# Fitting a nanobody to a PepSY domain

How does a binder grip a surface where greasy side chains lie among lysines and arginines? It has to cover hydrocarbon while leaving each charge with water or a partner. That is the problem posed by this site on a PepSY domain-containing protein from Colwelliaceae.

Target: MMIVKTKYGQASNTKSISAQQAARIVKNKFGGKVLKVNNSGSKKNPSYRVKLLKDNGHVISVNVDAQTGRISG

Starting nanobody: QVQLVESGGGSVQAGGSLRLSCAASGYTYSIYGMAWFRQAPGKGDERVAVINTIVGVTNYADSVKGRFTISQDNAKNTVYLQMNSLKPEDTALYYCASDEVSPYGRITTNWGQGTQVTVSS

Predicted structure:
């Protein structure tokens, strides 16, 4: 969701998004079936890597920012 | 054409409150979150608040925690920023942003023009 922002005010290591929520975000945007969710990113920039089987049979993986829920490739 | 339109800015005295709105239209794909930013003279841009509209999670800058609240309407295309206990340092142009994600994973970020908030002592 969130773009490149200023570096002011955010140095949190705390996740606001659970793995289950990351899966819901990705399924909402891409459809298909979530195959797995792994913790990824760094201590200062926590993330999830979500693997998804699309309805067309292709498998994709995307990142979800663990603080905001923003999707990236 | 995607449009984000902010409203609700104005002038208030310190300690006052304002409520900003950001209305989105023209998206090809459903949006999944919105953010408020502000730009004060000489300070660069600051991300003030974010809401993920799929799961309802919010995130705030430390400078506004406890004073500002981001929320969304039932249509999920409008978000609000309730600003309480305003201080002169909150004076800024407030603008909203939102991502559009294609089925292929392409991210497009859309920006509003902004609404001015001025807080006097």
């Amino acid at each position: 969701m969130m773009i490149v922002k200023t570096k002011y005010g955010q140095a949190s290591n705390t996740k606001s998004i659970s793995a289950q929520q990351a899966a819901r975000i990705v399924k909402n945007k891409f459809g298909g079936k979530v195959l797995k969710v792994n913790n990824s990113g760094s201590k200062k920039n926590p993330s999830y890597r979500v693997k998804l089987l699309k309805d067309n049979g292709h498998v994709i993986s995307v990142n979800v920012d663990a603080q905001t829920g923003r999707i990236s490739g | 054409q995607v449009q984000l339109v902010e409203s609700g800015g104005g002038s208030v005295q310190a300690g006052g409150s304002l409520r900003l709105s950001c209305a989105a239209s023209g998206y090809t794909y459903s949006i999944y979150g919105m953010a408020w930013f502000r730009q004060a003279p000489g300070k660069g841009d600051e991300r003030v608040a974010v809401i993920n509209t799929i799961v309802g999670v919010t995130n705030y800058a430390d400078s506004v925690k406890g004073r500002f609240t981001i929320s969304q309407d039932n249509a999920k295309n409008t978000v609000y920023l309730q600003m309480n206990s305003l201080k002169p340092e909150d004076t800024a142009l407030y603008y909203c942003a939102s991502d559009e994600v294609s089925p292929y994973g392409r991210i497009t970020t859309n920006w509003g023009q902004g609404t001015q908030v001025t807080v006097s002592s």

All structures and outcomes here are a model's predictions, unverified by measurement. Numbering is sequential along each chain and follows no antibody scheme. Every substitution is in the binder, and each design is compared with the reference, the best design so far, initially the starting nanobody.

## The CDR2 and CDR3 loops

Problem: Should we prioritize Ile107→Tyr when choosing which binders to make?

Solution: No; predicted binding falls. Ile107, in CDR3, rests against the target's Ser72. The tyrosine design cannot be placed reliably on the target, so no contact explains the loss.

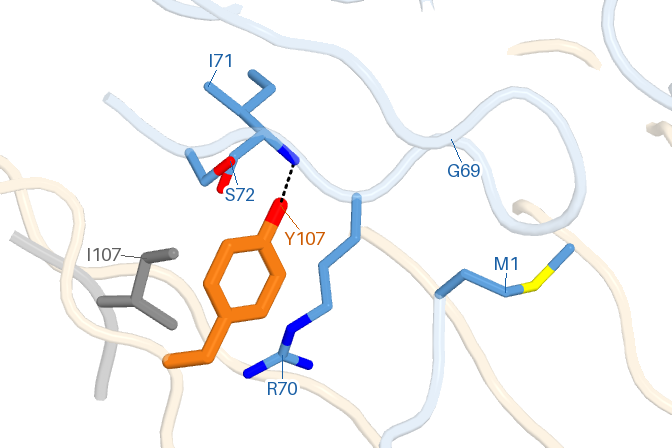
Ile107→Tyr near target Arg70, Ile71 and Ser72, with the old side chain gray, the new one orange and target residues blue. Here and below, any dashes link polar atoms that lie close in one sampled model; only those that persist from model to model count as bonds in the text.

Problem: In which direction does Ile54→Val push binding?

Solution: Sharply downward, the model predicts. Ile54, in CDR2, lies against Ile25, Asn28 and Lys29 of the target's helix. Valine is just one carbon smaller, yet no dependable pose emerges, suggesting that this patch needs isoleucine's full reach.

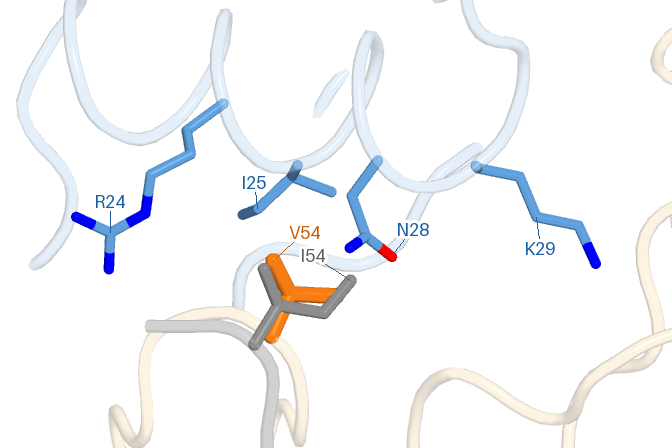
Ile54→Val beside target Arg24, Ile25, Asn28 and Lys29.

Problem: Would you expect Val50→Leu with Ser102→Asp to destabilise the complex?

Solution: Yes, it is predicted to be less stable. In the reference, Val50 of CDR2 touches the target's Met1, while Ser102 of CDR3 only grazes target Phe30. The new pose is uncertain, and this pair alone cannot tell us which substitution is responsible.

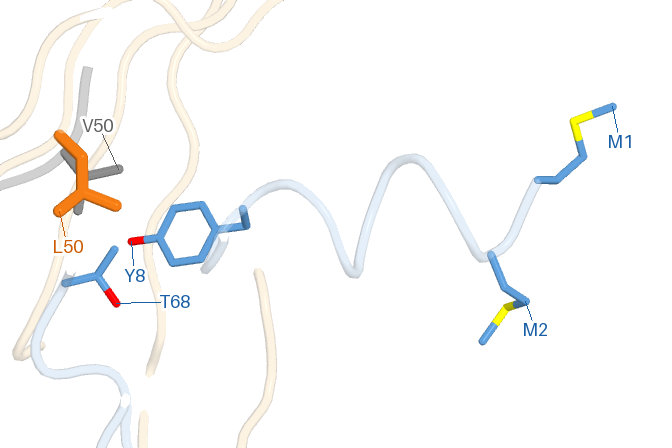
Val50→Leu with target Met1, Met2, Tyr8 and Thr68.

Problem: Could Ser102→Asp with Ile107→Tyr weaken the interaction?

Solution: Yes, the modelled interaction is much weaker. CDR3 acquires a charge where it skimmed target Phe30 and a ring where it met target Ser72, and finds no convincing placement. The loss exceeds that from Tyr107 alone, which suggests that aspartate adds a cost.

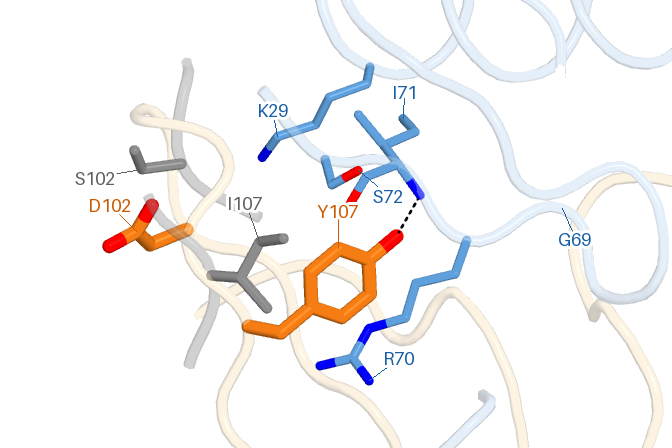
Ser102→Asp and Ile107→Tyr with target Lys29, Arg70, Ile71 and Ser72.

Problem: Is this binder improved by Ile54→Thr?

Solution: It appears not; predicted binding worsens greatly, and the pose is unresolved. Threonine brings a shorter, more polar side chain to the position facing target Ile25, Asn28 and Lys29. Since valine also fares badly, lost hydrocarbon bulk is the likely common cause.

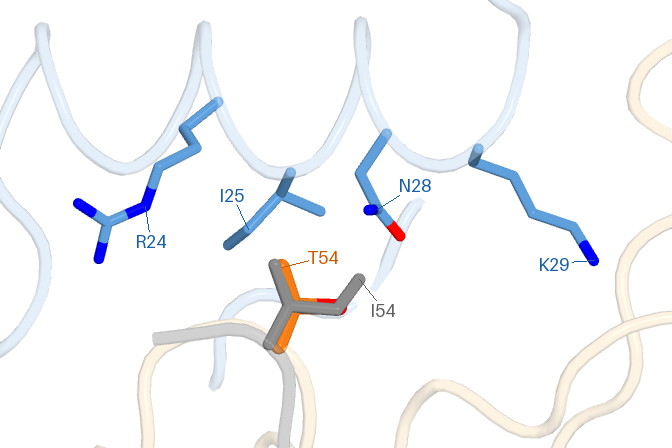
Ile54→Thr beside target Arg24, Ile25, Asn28 and Lys29.

## CDR1 and its neighbours

Problem: Does Tyr32→Arg with Asp99→Asn deserve priority?

Solution: No; computed binding falls steeply. Tyr32, in CDR1, nestles among target Met1, Lys29, Arg70 and Ile71 and hydrogen-bonds to the Ile71 backbone. Asp99, in CDR3, forms a salt bridge with target Arg70. The pair adds a positive charge and removes a negative one beside basic residues, so repulsion is plausible, though there is no trustworthy pose to check and neither substitution is isolated.

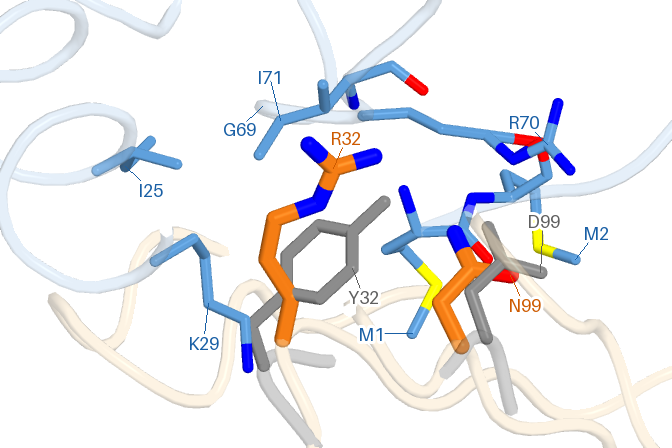
Tyr32→Arg and Asp99→Asn, laid onto the reference pose, with target Met1, Lys29, Arg70 and Ile71.

Problem: Which way does Tyr29→Ile move binding?

Solution: Nowhere much, by prediction. Neither side chain at this CDR1 position keeps hold of the target. Elsewhere, binder Val101 and Ile107 gain contact with target Ile71, while contacts with target Met1, Ile3 and Thr6 are lost. These changes may offset each other, and the reference stays.

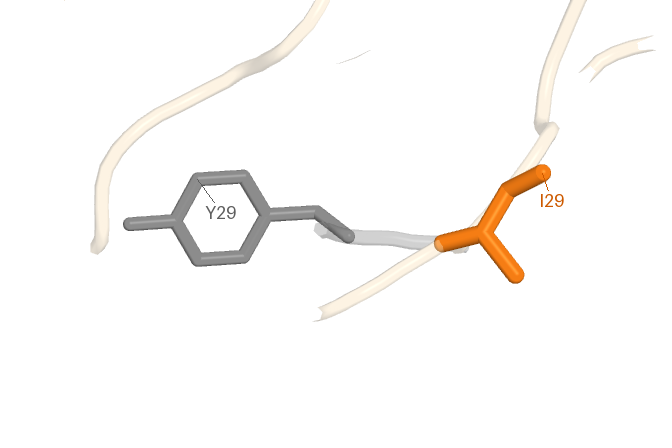
Tyr29→Ile, with no target residue close enough to draw.

Problem: Would you expect Val57→Asn to make the complex less stable?

Solution: Yes, severely so in the model. Val57, in CDR2, covers the target's Ser16 and Ile17. Asparagine's amide is costly to take out of water without hydrogen-bond partners, which may be the trouble, although the design yields no reliable pose.

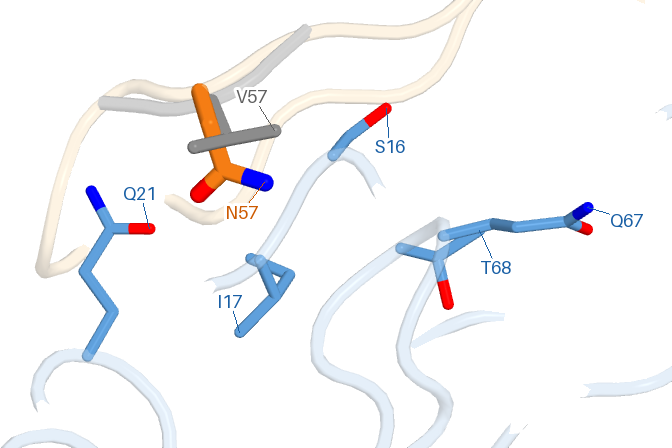
Val57→Asn, laid onto the reference pose, near target Ser16, Ile17 and Gln21.

Problem: Could Ala35→Met loosen the hold on the target?

Solution: Unlikely; predicted binding stays similar. Ala35, in CDR1, touches target Met2, whereas methionine meets target Arg70 in a shifted pose. Binder Asn59 gains target Gln67 and Thr68, but framework contacts with target Ile3, Thr6 and Tyr8 are lost, and binder Arg47 nears the like charge of Arg70. The substitution is not kept.

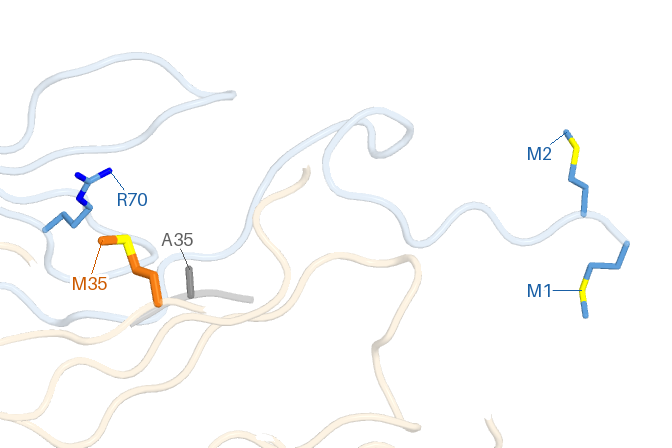
Ala35→Met with target Met1, Met2 and Arg70.

## Around the target's two ends

Problem: Is the binder improved by Met34→Tyr with Ile107→Tyr?

Solution: It appears so, by a large predicted margin, and both enter the reference. Tyr107 touches target Ile71 as well as Ser72, and binder Val101 gains target Lys29. Residue 34, in CDR1, merely brushes target Met1 before and after. Because Tyr107 alone is unfavorable, Tyr34 makes the difference in its presence, perhaps by shaping the loops. Whether Tyr34 would help alone is untested.

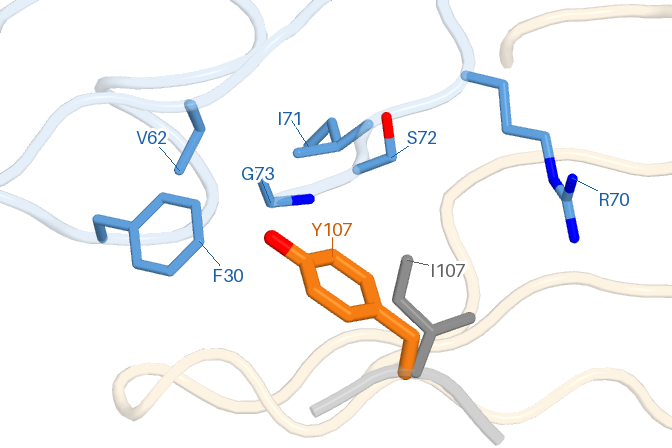
Ile107→Tyr with target Phe30, Val62, Ile71, Ser72 and Gly73.

Problem: Should we prioritize Tyr34→Met with Asp99→Glu?

Solution: No; expected binding drops a long way, and the pose becomes uncertain. Glutamate keeps the charge but lengthens the side chain that pairs with target Arg70, possibly straining the salt bridge. Yet restoring Met34 also recreates the first design's unfavorable combination with Tyr107, so we cannot single out glutamate.

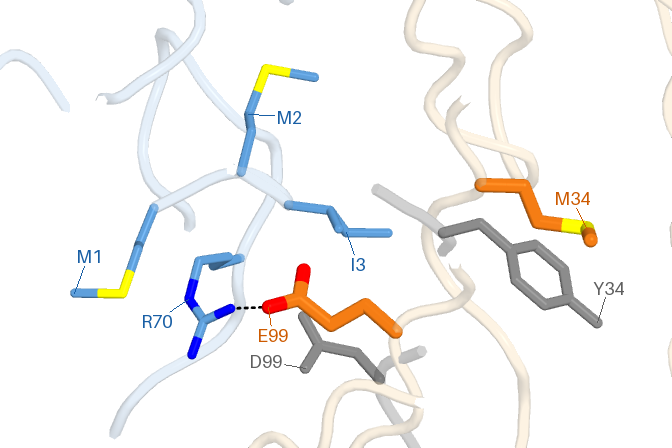
Tyr34→Met and Asp99→Glu with target Met1, Met2, Ile3 and Arg70.

Problem: In which direction does Val50→Leu alone push binding?

Solution: Downward, in the prediction. Val50 now sits against target Thr68; leucine keeps that contact and adds target Met2. The contacts do not explain the decline, and they remind us that touching more need not mean fitting better.

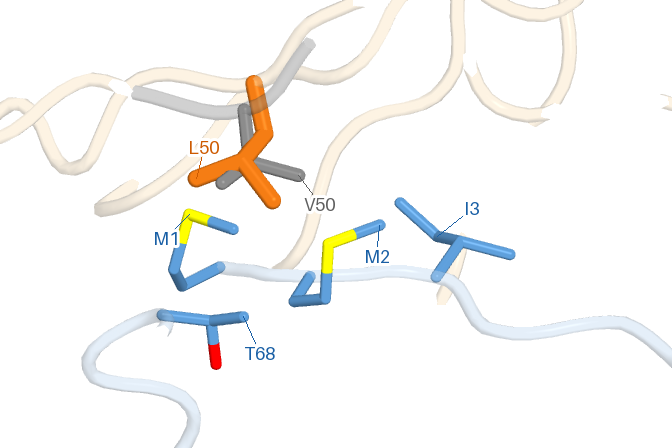
Val50→Leu with target Met1, Met2, Ile3 and Thr68.

Problem: Would you expect Ser102→Asp alone to destabilise the complex?

Solution: Yes, the predicted destabilisation is large. Where serine hardly reaches target Phe30, Asp102 makes a backbone hydrogen bond to target Lys29. But the pose shifts: binder Ser30 loses its own backbone bond to Lys29, and binder Tyr32 loses both packing and hydrogen bonding with target Ile71. Despite new contacts elsewhere, the charge seems to favor a poorer arrangement.

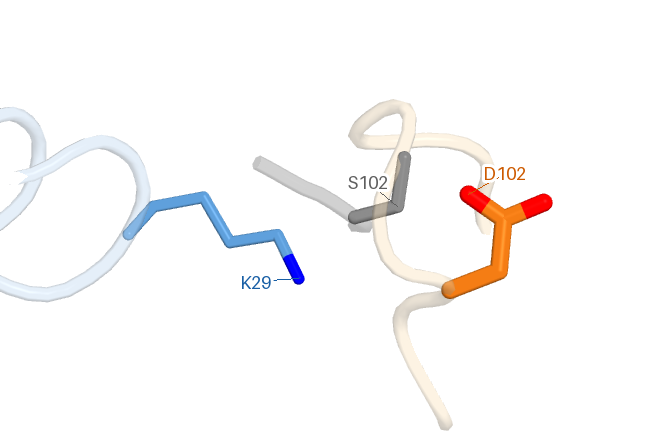
Ser102→Asp beside target Lys29.

Problem: Could Gly33→Leu weaken the interaction?

Solution: Unlikely; it is predicted to strengthen it, and Leu33 joins the reference. Glycine at this CDR1 position scarcely meets target Met1, whereas leucine lies against target Thr68 and Arg70. Binder Asn52 gains a hydrogen bond to the Thr68 backbone, though binder Asn59 loses one to target Ser16. Leucine probably fills vacant space beside the nonpolar parts of threonine and arginine.

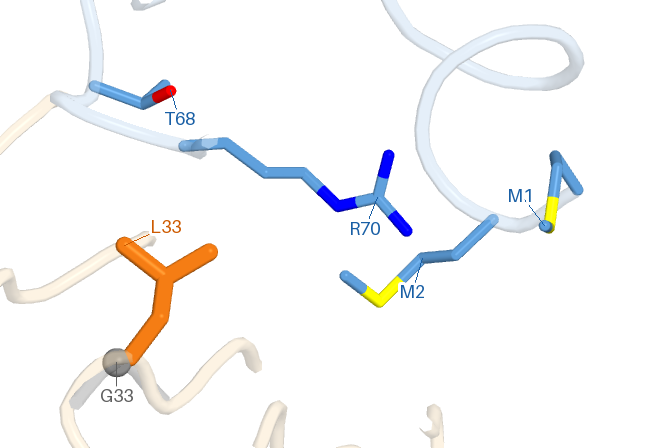
Gly33→Leu with target Met1, Met2, Thr68 and Arg70.

## Facing the target's Lys29 and Phe30

Problem: Does Tyr32→Gln with Ser102→Leu improve the binder?

Solution: Apparently not; modelled binding is far worse. Gln32 preserves the hydrogen bond to target Ile71 but lets go of target Lys29, while Leu102 only skims target Phe30. The pose moves, and binder Val101 loses Phe30. Keeping that hydrogen bond is evidently not enough, though either substitution could be responsible.

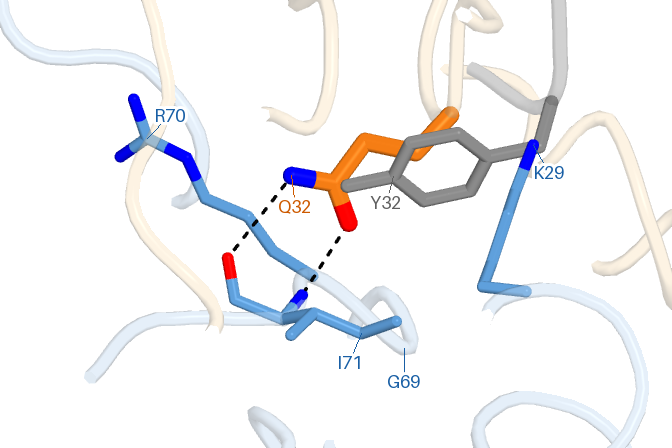
Tyr32→Gln with target Lys29, Gly69, Arg70 and Ile71.

Problem: Should Tyr32→Glu be a priority for making?

Solution: No; predicted binding falls heavily. An acid near target Lys29 and Arg70 may look attractive, but glutamate makes only glancing contact with Lys29 and Ile71, giving up tyrosine's packing and hydrogen bond. Binder Ser30 also loses its bonds to Lys29. Opposite charge apparently cannot replace a broad ring here.

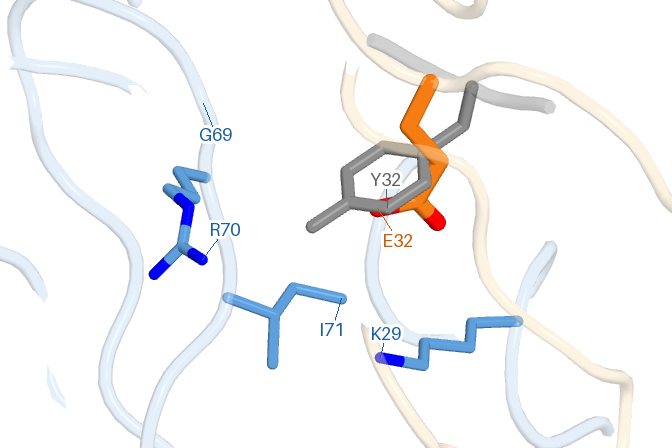
Tyr32→Glu with target Lys29, Gly69, Arg70 and Ile71.

Problem: Which way does Ser102→Ala push binding?

Solution: Nowhere; computed binding stays about level, and the reference stands. Both side chains sit at the fringe of target Phe30, and binder Asn59 regains its hydrogen bond to target Ser16. The serine hydroxyl seems dispensable.

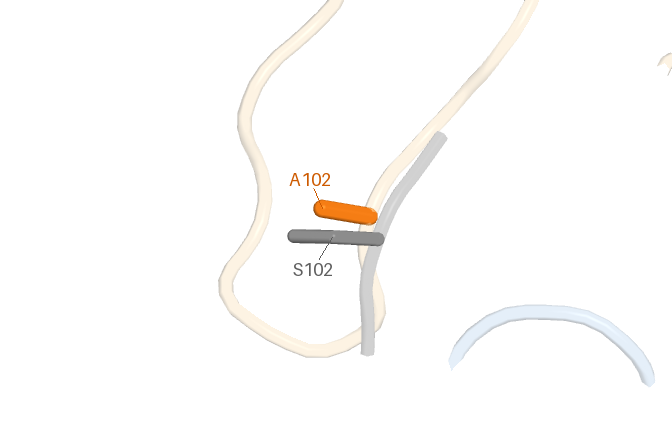
Ser102→Ala, with no target residue near enough to show.

Problem: Would you expect Tyr32→Phe with Ala35→Gly to destabilise the complex?

Solution: Yes, greatly, according to the model. Phe32 still meets target Lys29 and Ile71 and adds Ile25, but it loses Arg70 and has no hydroxyl to bond to the Ile71 backbone. Binder residue 35 has no lasting target contact in either form, though glycine could loosen the fold. The two effects cannot be separated.

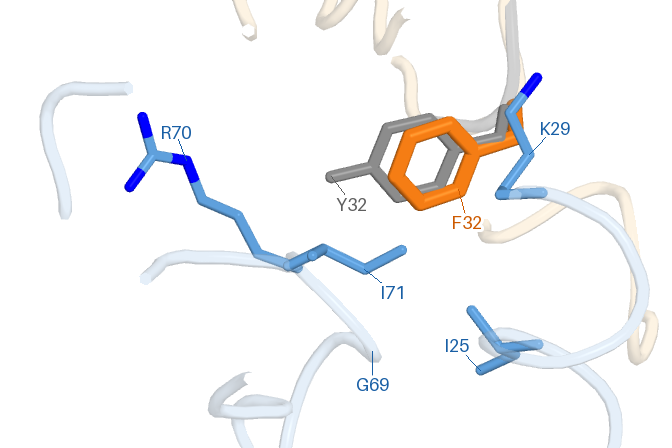
Tyr32→Phe with target Ile25, Lys29, Arg70 and Ile71.

Problem: Could Ser102→Tyr weaken the hold on the target?

Solution: Unlikely; predicted binding strengthens, and Tyr102 is kept. Like serine, it makes only faint contact with target Phe30, so its own contacts do not explain the gain. Elsewhere, binder Tyr95 meets target Ile3, and binder Ala97 gains packing and a backbone hydrogen bond with target Tyr8, while binder Val101 and Tyr107 shed some contacts. The benefit may be indirect.

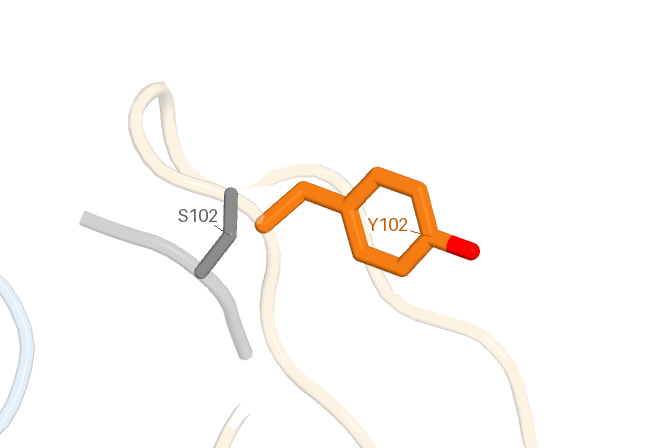
Ser102→Tyr, with no target residue within drawing distance.

## The whole interface

The best design overall carries Gly33→Leu, Met34→Tyr, Ser102→Tyr and Ile107→Tyr. It is predicted to bind far better than the starting nanobody, with a confidently modelled interface.

Final sequence: QVQLVESGGGSVQAGGSLRLSCAASGYTYSIYLYAWFRQAPGKGDERVAVINTIVGVTNYADSVKGRFTISQDNAKNTVYLQMNSLKPEDTALYYCASDEVYPYGRYTTNWGQGTQVTVSS

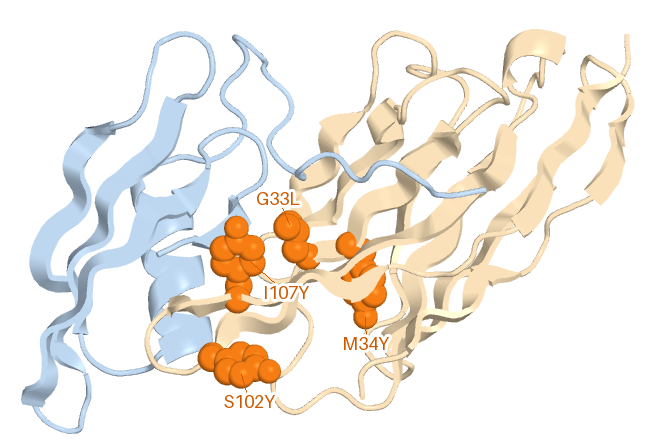
The final complex, with the target pale blue, the binder pale orange and side chains that differ from the start as orange spheres.

What does this target want from a binder? The predictions favor branched hydrocarbon in CDR2: Ile54 against the target's helix, Val57 over target Ser16 and Ile17, and valine rather than leucine at position 50. In CDR1 they favor Tyr32, which offers both a ring and a hydrogen bond to target Ile71, and Leu33 against target Thr68 and Arg70. Binder Asp99 retains its salt bridge to that arginine, though it is never tested alone. Tyr107 is favored in company with Tyr34, and Tyr102 helps despite little direct contact.

The predictions argue against shortening binder residue 54, putting a polar amide at 57, or placing an acid at 32 or 102 simply because the target has positive charges nearby.